A glutamate juts from a loop of the target, a glyoxalase/bleomycin resistance protein/dioxygenase from Pseudomonadota, beside two helices dotted with arginines and more glutamates. An antibody Fv was modelled against this patch, and each candidate added mutations to the running best. All structures and binding outcomes here were predicted by computer, not measured.

The target: MAVQLNHTIVWSSDQTMSARFLAEILGRPAPTRFGHFDVVELDNGVSLDFADAKGSIHPQHYAFLISDADFDAVLSRIRERGLEYWADPMRHRPGEINHNNGGRGVYFPDPDGHFLEVITRPYGSSAAEPVASG

The starting Fv: VH: QVQLQQSGPGLVKPSQTLSLTCTVAGGSVSSRAYSYSWIRQPAGKGLEWIGRIFYSGTTWYNPSLKSRVTISVDTSKNQFSLRLSSVTAEDTAVYYCARRQLLYTSSEPASEVWGKGTTVTVSS VL: AIRMTQSPSSLSASVGDRVTITCQASQDIDRVLNWYQQKPGKAPKLLIYVASKLATGVPSRFSGSGFGTDFTFTISSLQPEDIATYYCQQTYEIPWTFGQGTKLEIK

Here is the predicted structure of the unmutated complex.
Amino acid sequence: MAVQLNHTIVWSSDQTMSARFLAEILGRPAPTRFGHFDVVELDNGVSLDFADAKGSIHPQHYAFLISDADFDAVLSRIRERGLEYWADPMRHRPGEINHNNGGRGVYFPDPDGHFLEVITRPYGSSAAEPVASG
Amino acid sequence: QVQLQQSGPGLVKPSQTLSLTCTVAGGSVSSRAYSYSWIRQPAGKGLEWIGRIFYSGTTWYNPSLKSRVTISVDTSKNQFSLRLSSVTAEDTAVYYCARRQLLYTSSEPASEVWGKGTTVTVSS
Amino acid sequence: AIRMTQSPSSLSASVGDRVTITCQASQDIDRVLNWYQQKPGKAPKLLIYVASKLATGVPSRFSGSGFGTDFTFTISSLQPEDIATYYCQQTYEIPWTFGQGTKLEIK
């Protein structure tokens, strides 16, 4: 029996706006309400359950695997808004995308500073493995 | 409701540095929801984007001006500023500041607020 | 830099007319294009973003369409207060660039 992530909570200052923002950037259907969450469902059956935080929000990292064709659309929606984006997680390459693992990738912030990423090749796809560190 | 209040000199001599300030009234410059731009327009001509600054302090500049331009934000004064060095008569224009909403959705359409403009003449 | 070319440079029309302005980008910009209205002596005002979406508070007589390199801005029924110069702008890549403008006059 395989272990699979089923859902996770995304803490936000305005859960409705944050859920809509992510759904629209990723090209997902409009969020649905489930209990007190606004829910964004991903194509692999995982859901992101947006909830309003009562205190400060500590930024988390979320990475999404998307098709190469969808990457162009996502990048266009990032550019349309004029969002900050970076090729790297350390923010050393602003306004750039990367070509890691033979694909494309980009980092950008959600409304609360969660650090989002879209990629066209799985992390470690060329070498689950390769840890050409350095 | 939110207003951008521009200030700065209207006359600058050639080779000097142009310095303009834009104050956000009725809102906060300290929000990820917005970025701030400078745009200029010579009399009777089109619009030229100078650059922008994000909440983070990251700047994007027009490459044609990059060597002479600095845009900065001062969160304690709720302001962002433009400095353009080594000005010539070609820098004579109306200078606008603008605030762009980055986080719009289909349910909350985009908005953009502009300052009224500062006429800057570069003349010996 | 991506060059934006507007047509026509100027036009005159009567109240109630349908007005169309075009904008051509020198390269594919998807639909990452804005339209601005600038009345004499005033700052520009955002009317259309993402080629076709109305900005906050913009009347429905304004519309836009297009994808790739060819974009159209339309006023369905011209009103007296629409006297202005109209600009397209791409925000696809740096530097962000505007078209040269279209001056609209009412007869």
């Amino acid at each position: 029996m395989a272990v699979q992530l089923n859902h996770t909570i995304v803490w936000s200052s305005d859960q409705t706006m944050s859920a809509r923002f992510l759904a629209e950037i990723l090209g997902r259907p409009a969020p649905t309400r489930f209990g007190h969450f606004d829910v964004v469902e991903l194509d692999n059956g995982v859901s992101l359950d947006f909830a309003d935080a009562k205190g400060s929000i500590h930024p988390q990292h979320y990475a999404f695997l998307i098709s190469d064709a969808d990457f162009d659309a996502v990048l266009s929606r990032i550019r349309e808004r004029g969002l900050e984006y970076w090729a790297d997680p350390m923010r050393h390459r602003p306004g750039e995308i990367n070509h890691n693992n033979g694909g494309r990738g980009v980092y950008f912030p959600d409304p609360d500073g969660h650090f989002l990423e879209v990629i066209t090749r799985p992390y470690g796809s060329s070498a689950a493995e390769p840890v050409a560190s350095g | 409701q939110v207003q951008l209040q521009q200030s700065g000199p209207g006359l600058v001599k050639p080779s000097q540095t142009l310095s303009l300030t834009c104050t956000v009234a009725g809102g906060s410059v300290s929000s990820r929801a917005y970025s701030y731009s400078w745009i200029r327009q010579p009399a009777g001509k089109g619009l030229e984007w100078i650059g922008r600054i994000f909440y983070s302090g990251t700047t994007w500049y027009n490459p044609s001006l990059k060597s002479r331009v600095t845009i900065s934000v001062d969160t304690s004064k709720n302001q962002f500023s433009l400095r353009l060095s080594s000005v010539t008569a070609e820098d004579t224009a109306v200078y606008y500041c603008a605030r762009r909403q980055l986080l719009y959705t289909s349910s909350e359409p985009a908005s953009e607020v502009w300052g009224k403009g500062t006429t800057v003449t570069v003349s010996s | 830099a991506i060059r934006m070319t507007q047509s026509p440079s100027s036009l005159s029309a009567s109240v109630g007319d349908r007005v169309t302005i075009t904008c051509q980008a020198s390269q594919d910009i998807d639909r990452v294009l804005n339209w601005y209205q600038q009345k004499p002596g005033k700052a520009p005002k955002l009317l259309i973003y993402v080629a076709s979406k109305l900005a906050t508070g913009v009347p429905s007589r304004f519309s836009g369409s297009g994808f790739g390199t060819d974009f159209t801005f339309t006023i369905s029924s011209l009103q007296p207060e629409d006297i202005a110069t109209y600009y397209c702008q791409q925000t696809y890549e740096i530097p962000w660039t505007f078209g040269q403008g279209t001056k609209l006059e009412i007869k």

Residues are numbered sequentially along each chain, without an antibody numbering scheme.

## Candidate 1: moving charges

Heavy Arg100→Asp and Ser106→Arg replaced two hydrogen bonders: the arginine reached the backbone of target Glu80, and the serine held target Glu24 through both backbone and side chain. The pair was predicted to weaken binding severely. No reliable pose emerged, though an aspartate near Glu80 could plausibly be repelled.

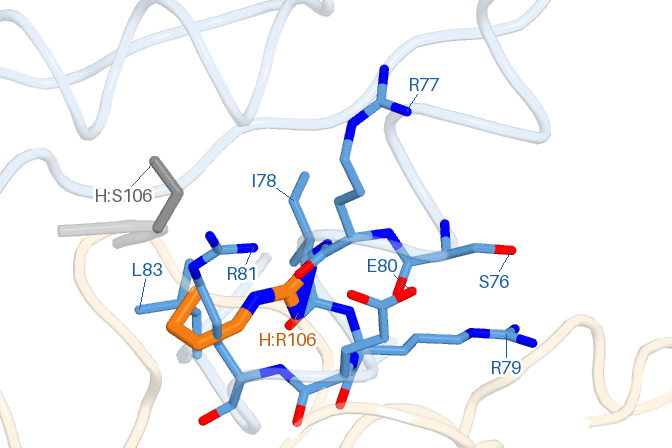
Heavy Ser106→Arg laid onto the earlier pose, with the old side chain gray, the new one orange, and target residues including Arg79, Glu80 and Arg81 blue. The close-ups each come from a single predicted structure, whose polar contacts are dashed; the discussion ignores those that don't recur across predictions.

## Candidate 2: two aspartates

Heavy Thr105→Asp and Ser107→Asp changed residues resting against target Arg20, with the threonine also touching target Phe21. The predicted effect was negative, and the antibody's placement became uncertain. Acids beside an arginine look attractive, but partly burying them may have cost more than charge pairing repaid.

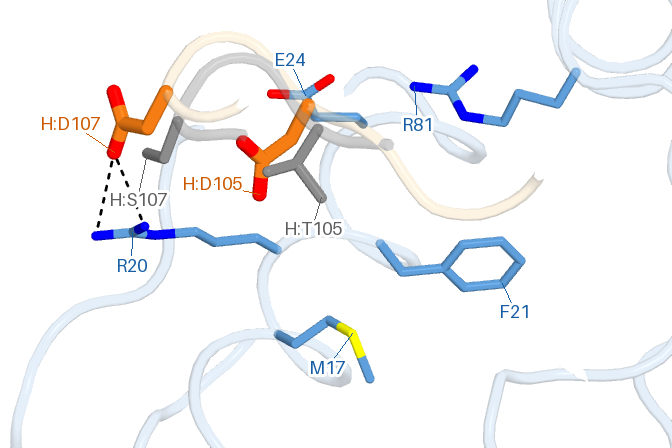
Heavy Thr105→Asp and Ser107→Asp near target Arg20, Phe21 and Glu24.

## Candidate 3: a methyl and an amide

Heavy Ser107→Thr came with heavy Glu108→Gln. The serine lay against target Arg20, while the glutamate only grazed target Met17. Predicted binding hardly moved, so neither was kept. The threonine stayed against Arg20 and hydrogen bonded to it, while the glutamine remained peripheral. Such a bond may add little when water can supply one too.

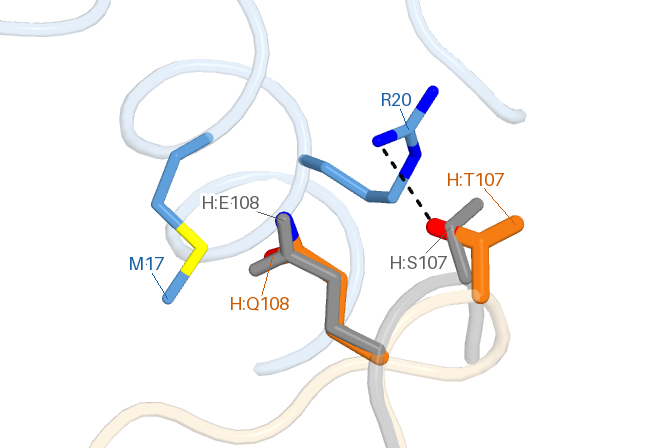
Heavy Ser107→Thr and Glu108→Gln with target Met17 and Arg20.

## Candidate 4: two light chain loops

Light Asp30→Glu lengthened a residue hydrogen bonded to target Ser76, and light Tyr92→Val shrank one that lay along target Arg79 and hydrogen bonded to it. The computed effect was neutral. The glutamate kept the Ser76 bond, but the valine scarcely reached Arg79, and heavy Arg100 lost its bond to target Glu80. The contacts don't explain why these losses were tolerated.

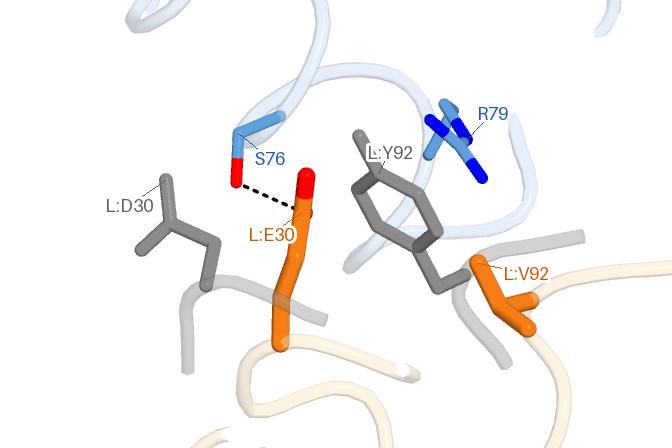
Light Tyr92→Val and Asp30→Glu with target Ser76 and Arg79.

## Candidate 5: histidine and alanine

Heavy Arg100→His and light Tyr92→Ala altered the partners of target Glu80 and Arg79, respectively. This candidate was far inferior by the score and had no dependable pose. Because valine had been tolerated at light 92, suspicion falls on losing the long, charged arginine, although alanine may have contributed.

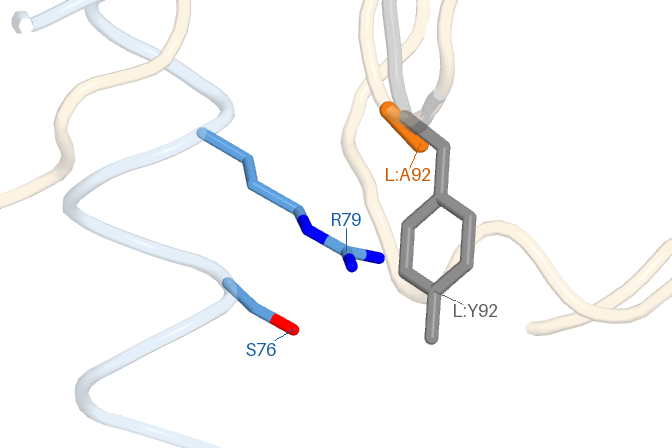
Light Tyr92→Ala laid onto the earlier pose, beside target Ser76 and Arg79.

## Candidate 6: light 91

Light Thr91→Gln extended a residue that brushed target Arg79 and Glu80. Predicted binding stayed about level, leaving the starting design as the running best. The glutamine merely skimmed Arg79, and heavy Thr105 left target Phe21. Heavy Arg100 again lost its hydrogen bond, suggesting that this bond alone was dispensable.

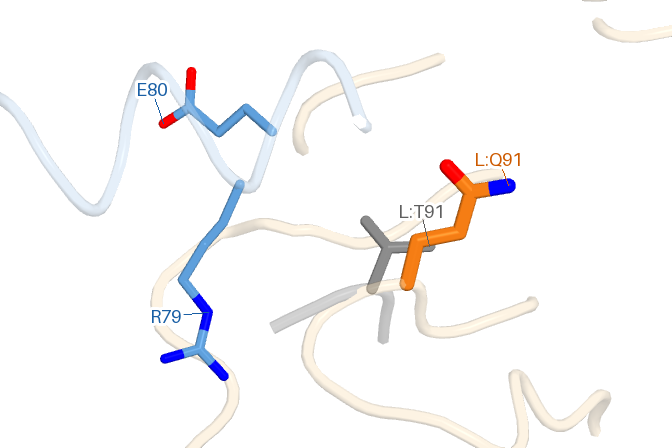
Light Thr91→Gln with target Arg79 and Glu80.

## Candidate 7: a ring's hydroxyl

Heavy Tyr104→Phe removed the hydroxyl from a residue that leaned on target Arg81 and bonded to it through its own backbone. The mutation was predicted to strengthen binding and joined the running best. Phenylalanine kept both interactions and also met target Glu80. Elsewhere, light Val32 gained target Arg79, while heavy Thr105 lost target Phe21. A less polar ring probably suited the hydrocarbon stems of Glu80 and Arg81.

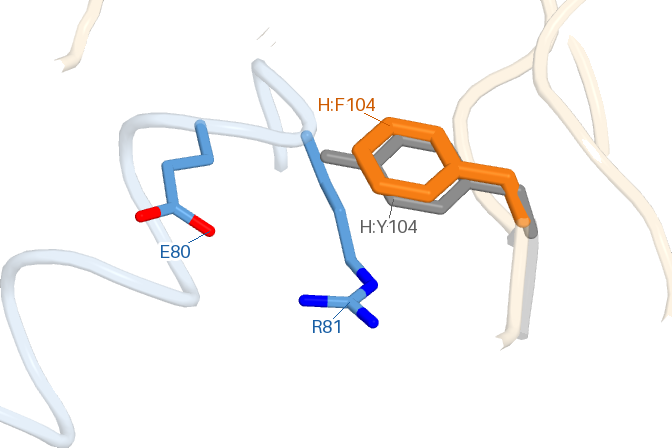
Heavy Tyr104→Phe with target Glu80 and Arg81.

## Candidate 8: shorter side chains

Heavy Arg52→His replaced a hydrogen bond donor to the backbone of target Gly82, and heavy Leu103→Val trimmed a contact with target Phe21 and Pro111. The prediction was essentially unchanged, and both were set aside. Histidine made no lasting contact, while valine kept its partners and added target Met17. New contacts from heavy Trp60 and Leu102 to target Leu83 may have helped offset the missing bond.

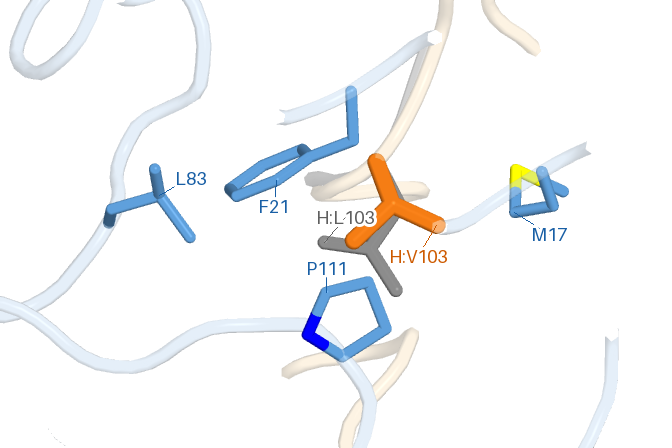
Heavy Leu103→Val among target Met17, Phe21, Leu83 and Pro111.

## Candidate 9: tyrosine and glycine

Heavy Trp60→Tyr changed a ring touching target Tyr85, and heavy Ser107→Gly removed a side chain by then hydrogen bonded to target Arg20. Together they were computed to be favorable, and both carried forward. The new tyrosine lay against target Glu84 and hydrogen bonded to it, as heavy Ser56 and Thr58 gave up their own bonds there. Glycine hardly reached Arg20. The tyrosine hydroxyl offers a likely explanation, but neither mutation was tested alone.

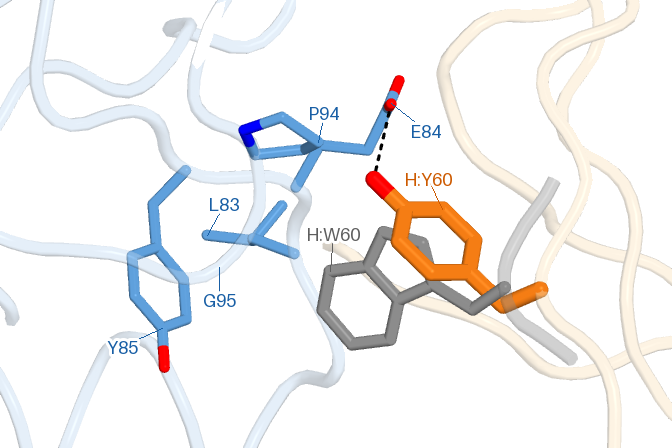
Heavy Trp60→Tyr near target Glu84, Tyr85 and Pro94.

## Candidate 10: serine and leucine

Heavy Thr58→Ser and Gly107→Leu changed residues in only glancing contact with target Glu84 and Arg20, respectively. The pair was predicted to boost binding and became part of the running best. Serine hydrogen bonded to Glu84, and leucine settled along Arg20. Another donor for the carboxylate, nonpolar cover for the arginine's stem, or both could account for the gain.

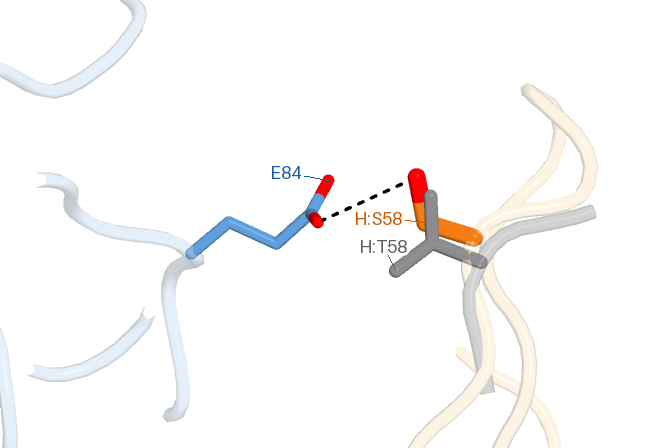
Heavy Thr58→Ser with target Glu84.

## Candidate 11: two glycines

Heavy Ser106→Gly took the side chain from target Glu24's partner, and light Thr91→Gly stripped a residue at the fringe of target Arg79. The predicted effect was strongly negative. Only the backbone bond to Glu24 survived. Heavy Ser58 and Tyr60 lost their bonds to target Glu84, and heavy Arg100 its bond to target Glu80, despite new bonds nearby. Added flexibility may have unsettled the wider interface.

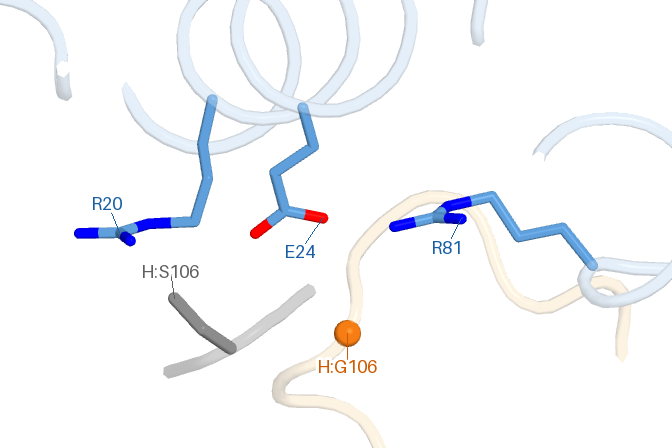
Heavy Ser106→Gly with target Arg20, Glu24 and Arg81.

## Candidate 12: tryptophan and lysine

Heavy Phe54→Trp enlarged a ring resting on target Glu84, while heavy Arg100→Lys swapped the donor to target Glu80's backbone. These were predicted to diminish binding sharply. Tryptophan added contact with target Leu83 and bonded to target Gly82's backbone, but lysine made only faint contacts and heavy Tyr60 let go of Glu84. The bigger ring may have displaced its neighbors, or charge alone may not substitute for arginine's broad tip.

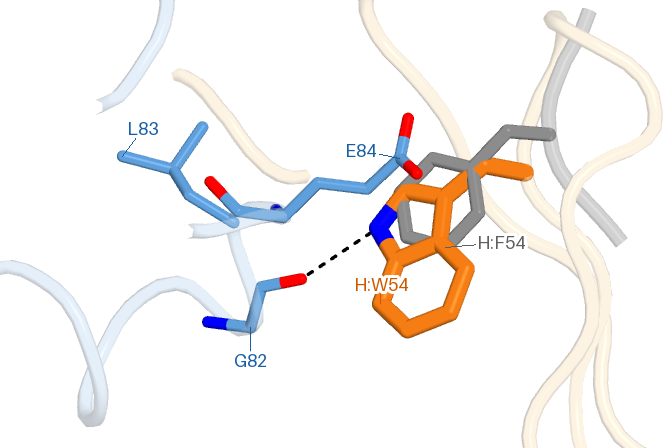
Heavy Phe54→Trp with target Gly82, Leu83 and Glu84.

## Candidate 13: heavy 60

Heavy Tyr60→Arg replaced the residue that hydrogen bonded to target Glu84 and lay against both it and target Pro94. By the score, the result was greatly inferior. Arginine formed no salt bridge with Glu84 and just brushed target Gly95, while light Val32 lost target Arg79. This spot apparently favored an aromatic ring's shape over a complementary charge.

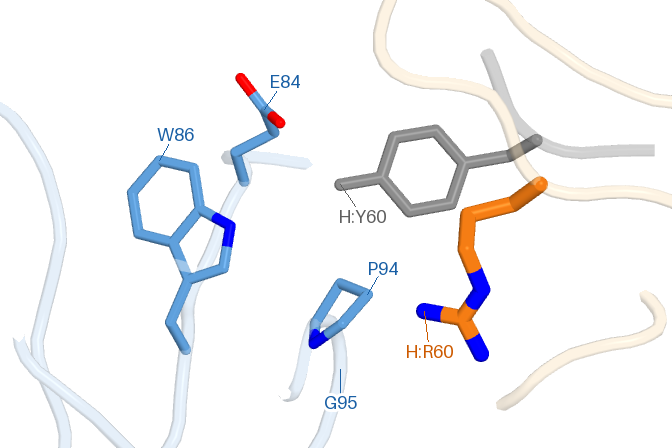
Heavy Tyr60→Arg with target Glu84, Trp86, Pro94 and Gly95.

## Candidate 14: glutamine and phenylalanine

Heavy Arg100→Gln neutralized the partner of target Glu80's backbone, and heavy Leu102→Phe enlarged a residue sitting on target Gly82. The combination was computed to be highly unfavorable. The antibody adopted a different pose, with glutamine holding no stable contact and phenylalanine skimming target Glu84 and Pro111. Lost charge or crowding at Gly82 could each be responsible.

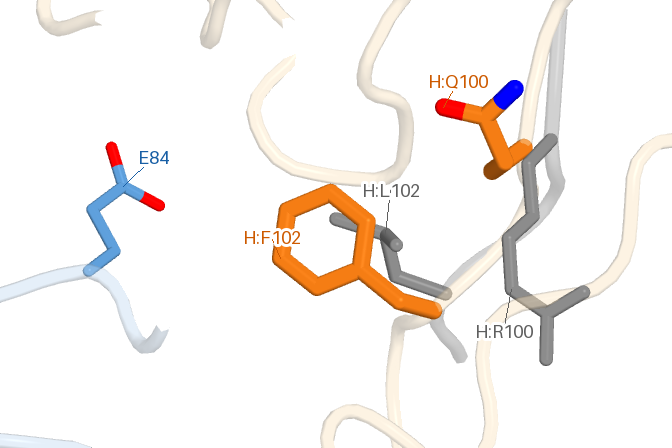
Heavy Leu102→Phe and Arg100→Gln near target Glu84, with the old binder laid onto the new pose.

## What this target wants

Candidate 10 was the overall best, carrying heavy Thr58→Ser, Trp60→Tyr, Tyr104→Phe and Ser107→Leu. It was predicted to bind far better than the start, with a confidently modelled interface.

Its sequence: VH: QVQLQQSGPGLVKPSQTLSLTCTVAGGSVSSRAYSYSWIRQPAGKGLEWIGRIFYSGSTYYNPSLKSRVTISVDTSKNQFSLRLSSVTAEDTAVYYCARRQLLFTSLEPASEVWGKGTTVTVSS VL: AIRMTQSPSSLSASVGDRVTITCQASQDIDRVLNWYQQKPGKAPKLLIYVASKLATGVPSRFSGSGFGTDFTFTISSLQPEDIATYYCQQTYEIPWTFGQGTKLEIK

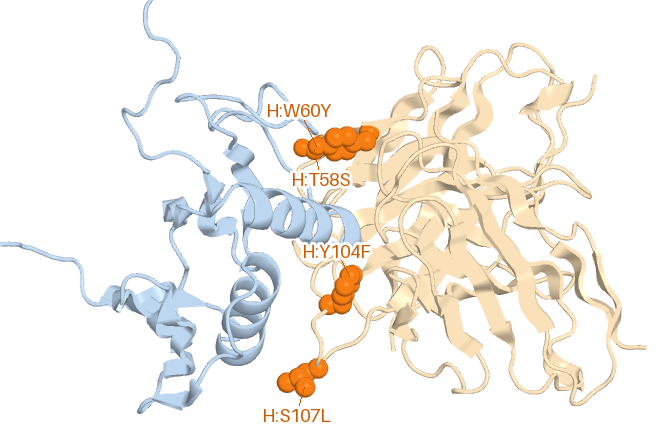
The whole final complex, with the target pale blue, the binder pale orange and side chains that differ from the start as orange spheres.

The predictions favor hydroxyl donors for the target's glutamates: heavy Ser58 and Tyr60 for Glu84, and heavy Ser106 for Glu24. Along the helices they favor nonpolar side chains, with heavy Phe104 against target Glu80 and Arg81, heavy Leu107 against target Arg20, and leucine or valine at heavy 103 beside target Phe21. They also favor keeping heavy Arg100: every candidate that replaced it fared far worse, although each carried a second mutation. The light chain's contacts with target Ser76 and Arg79 appeared more forgiving.

The clearest thing to avoid is arginine at heavy 60. Paired mutations also argue against acids at heavy 105 and 107, against replacing heavy Ser106 and, less clearly, against extra bulk at heavy 54 or 102. Charged as this site is, the predictions favor fitted rings and well-placed hydroxyls over simply adding opposite charges.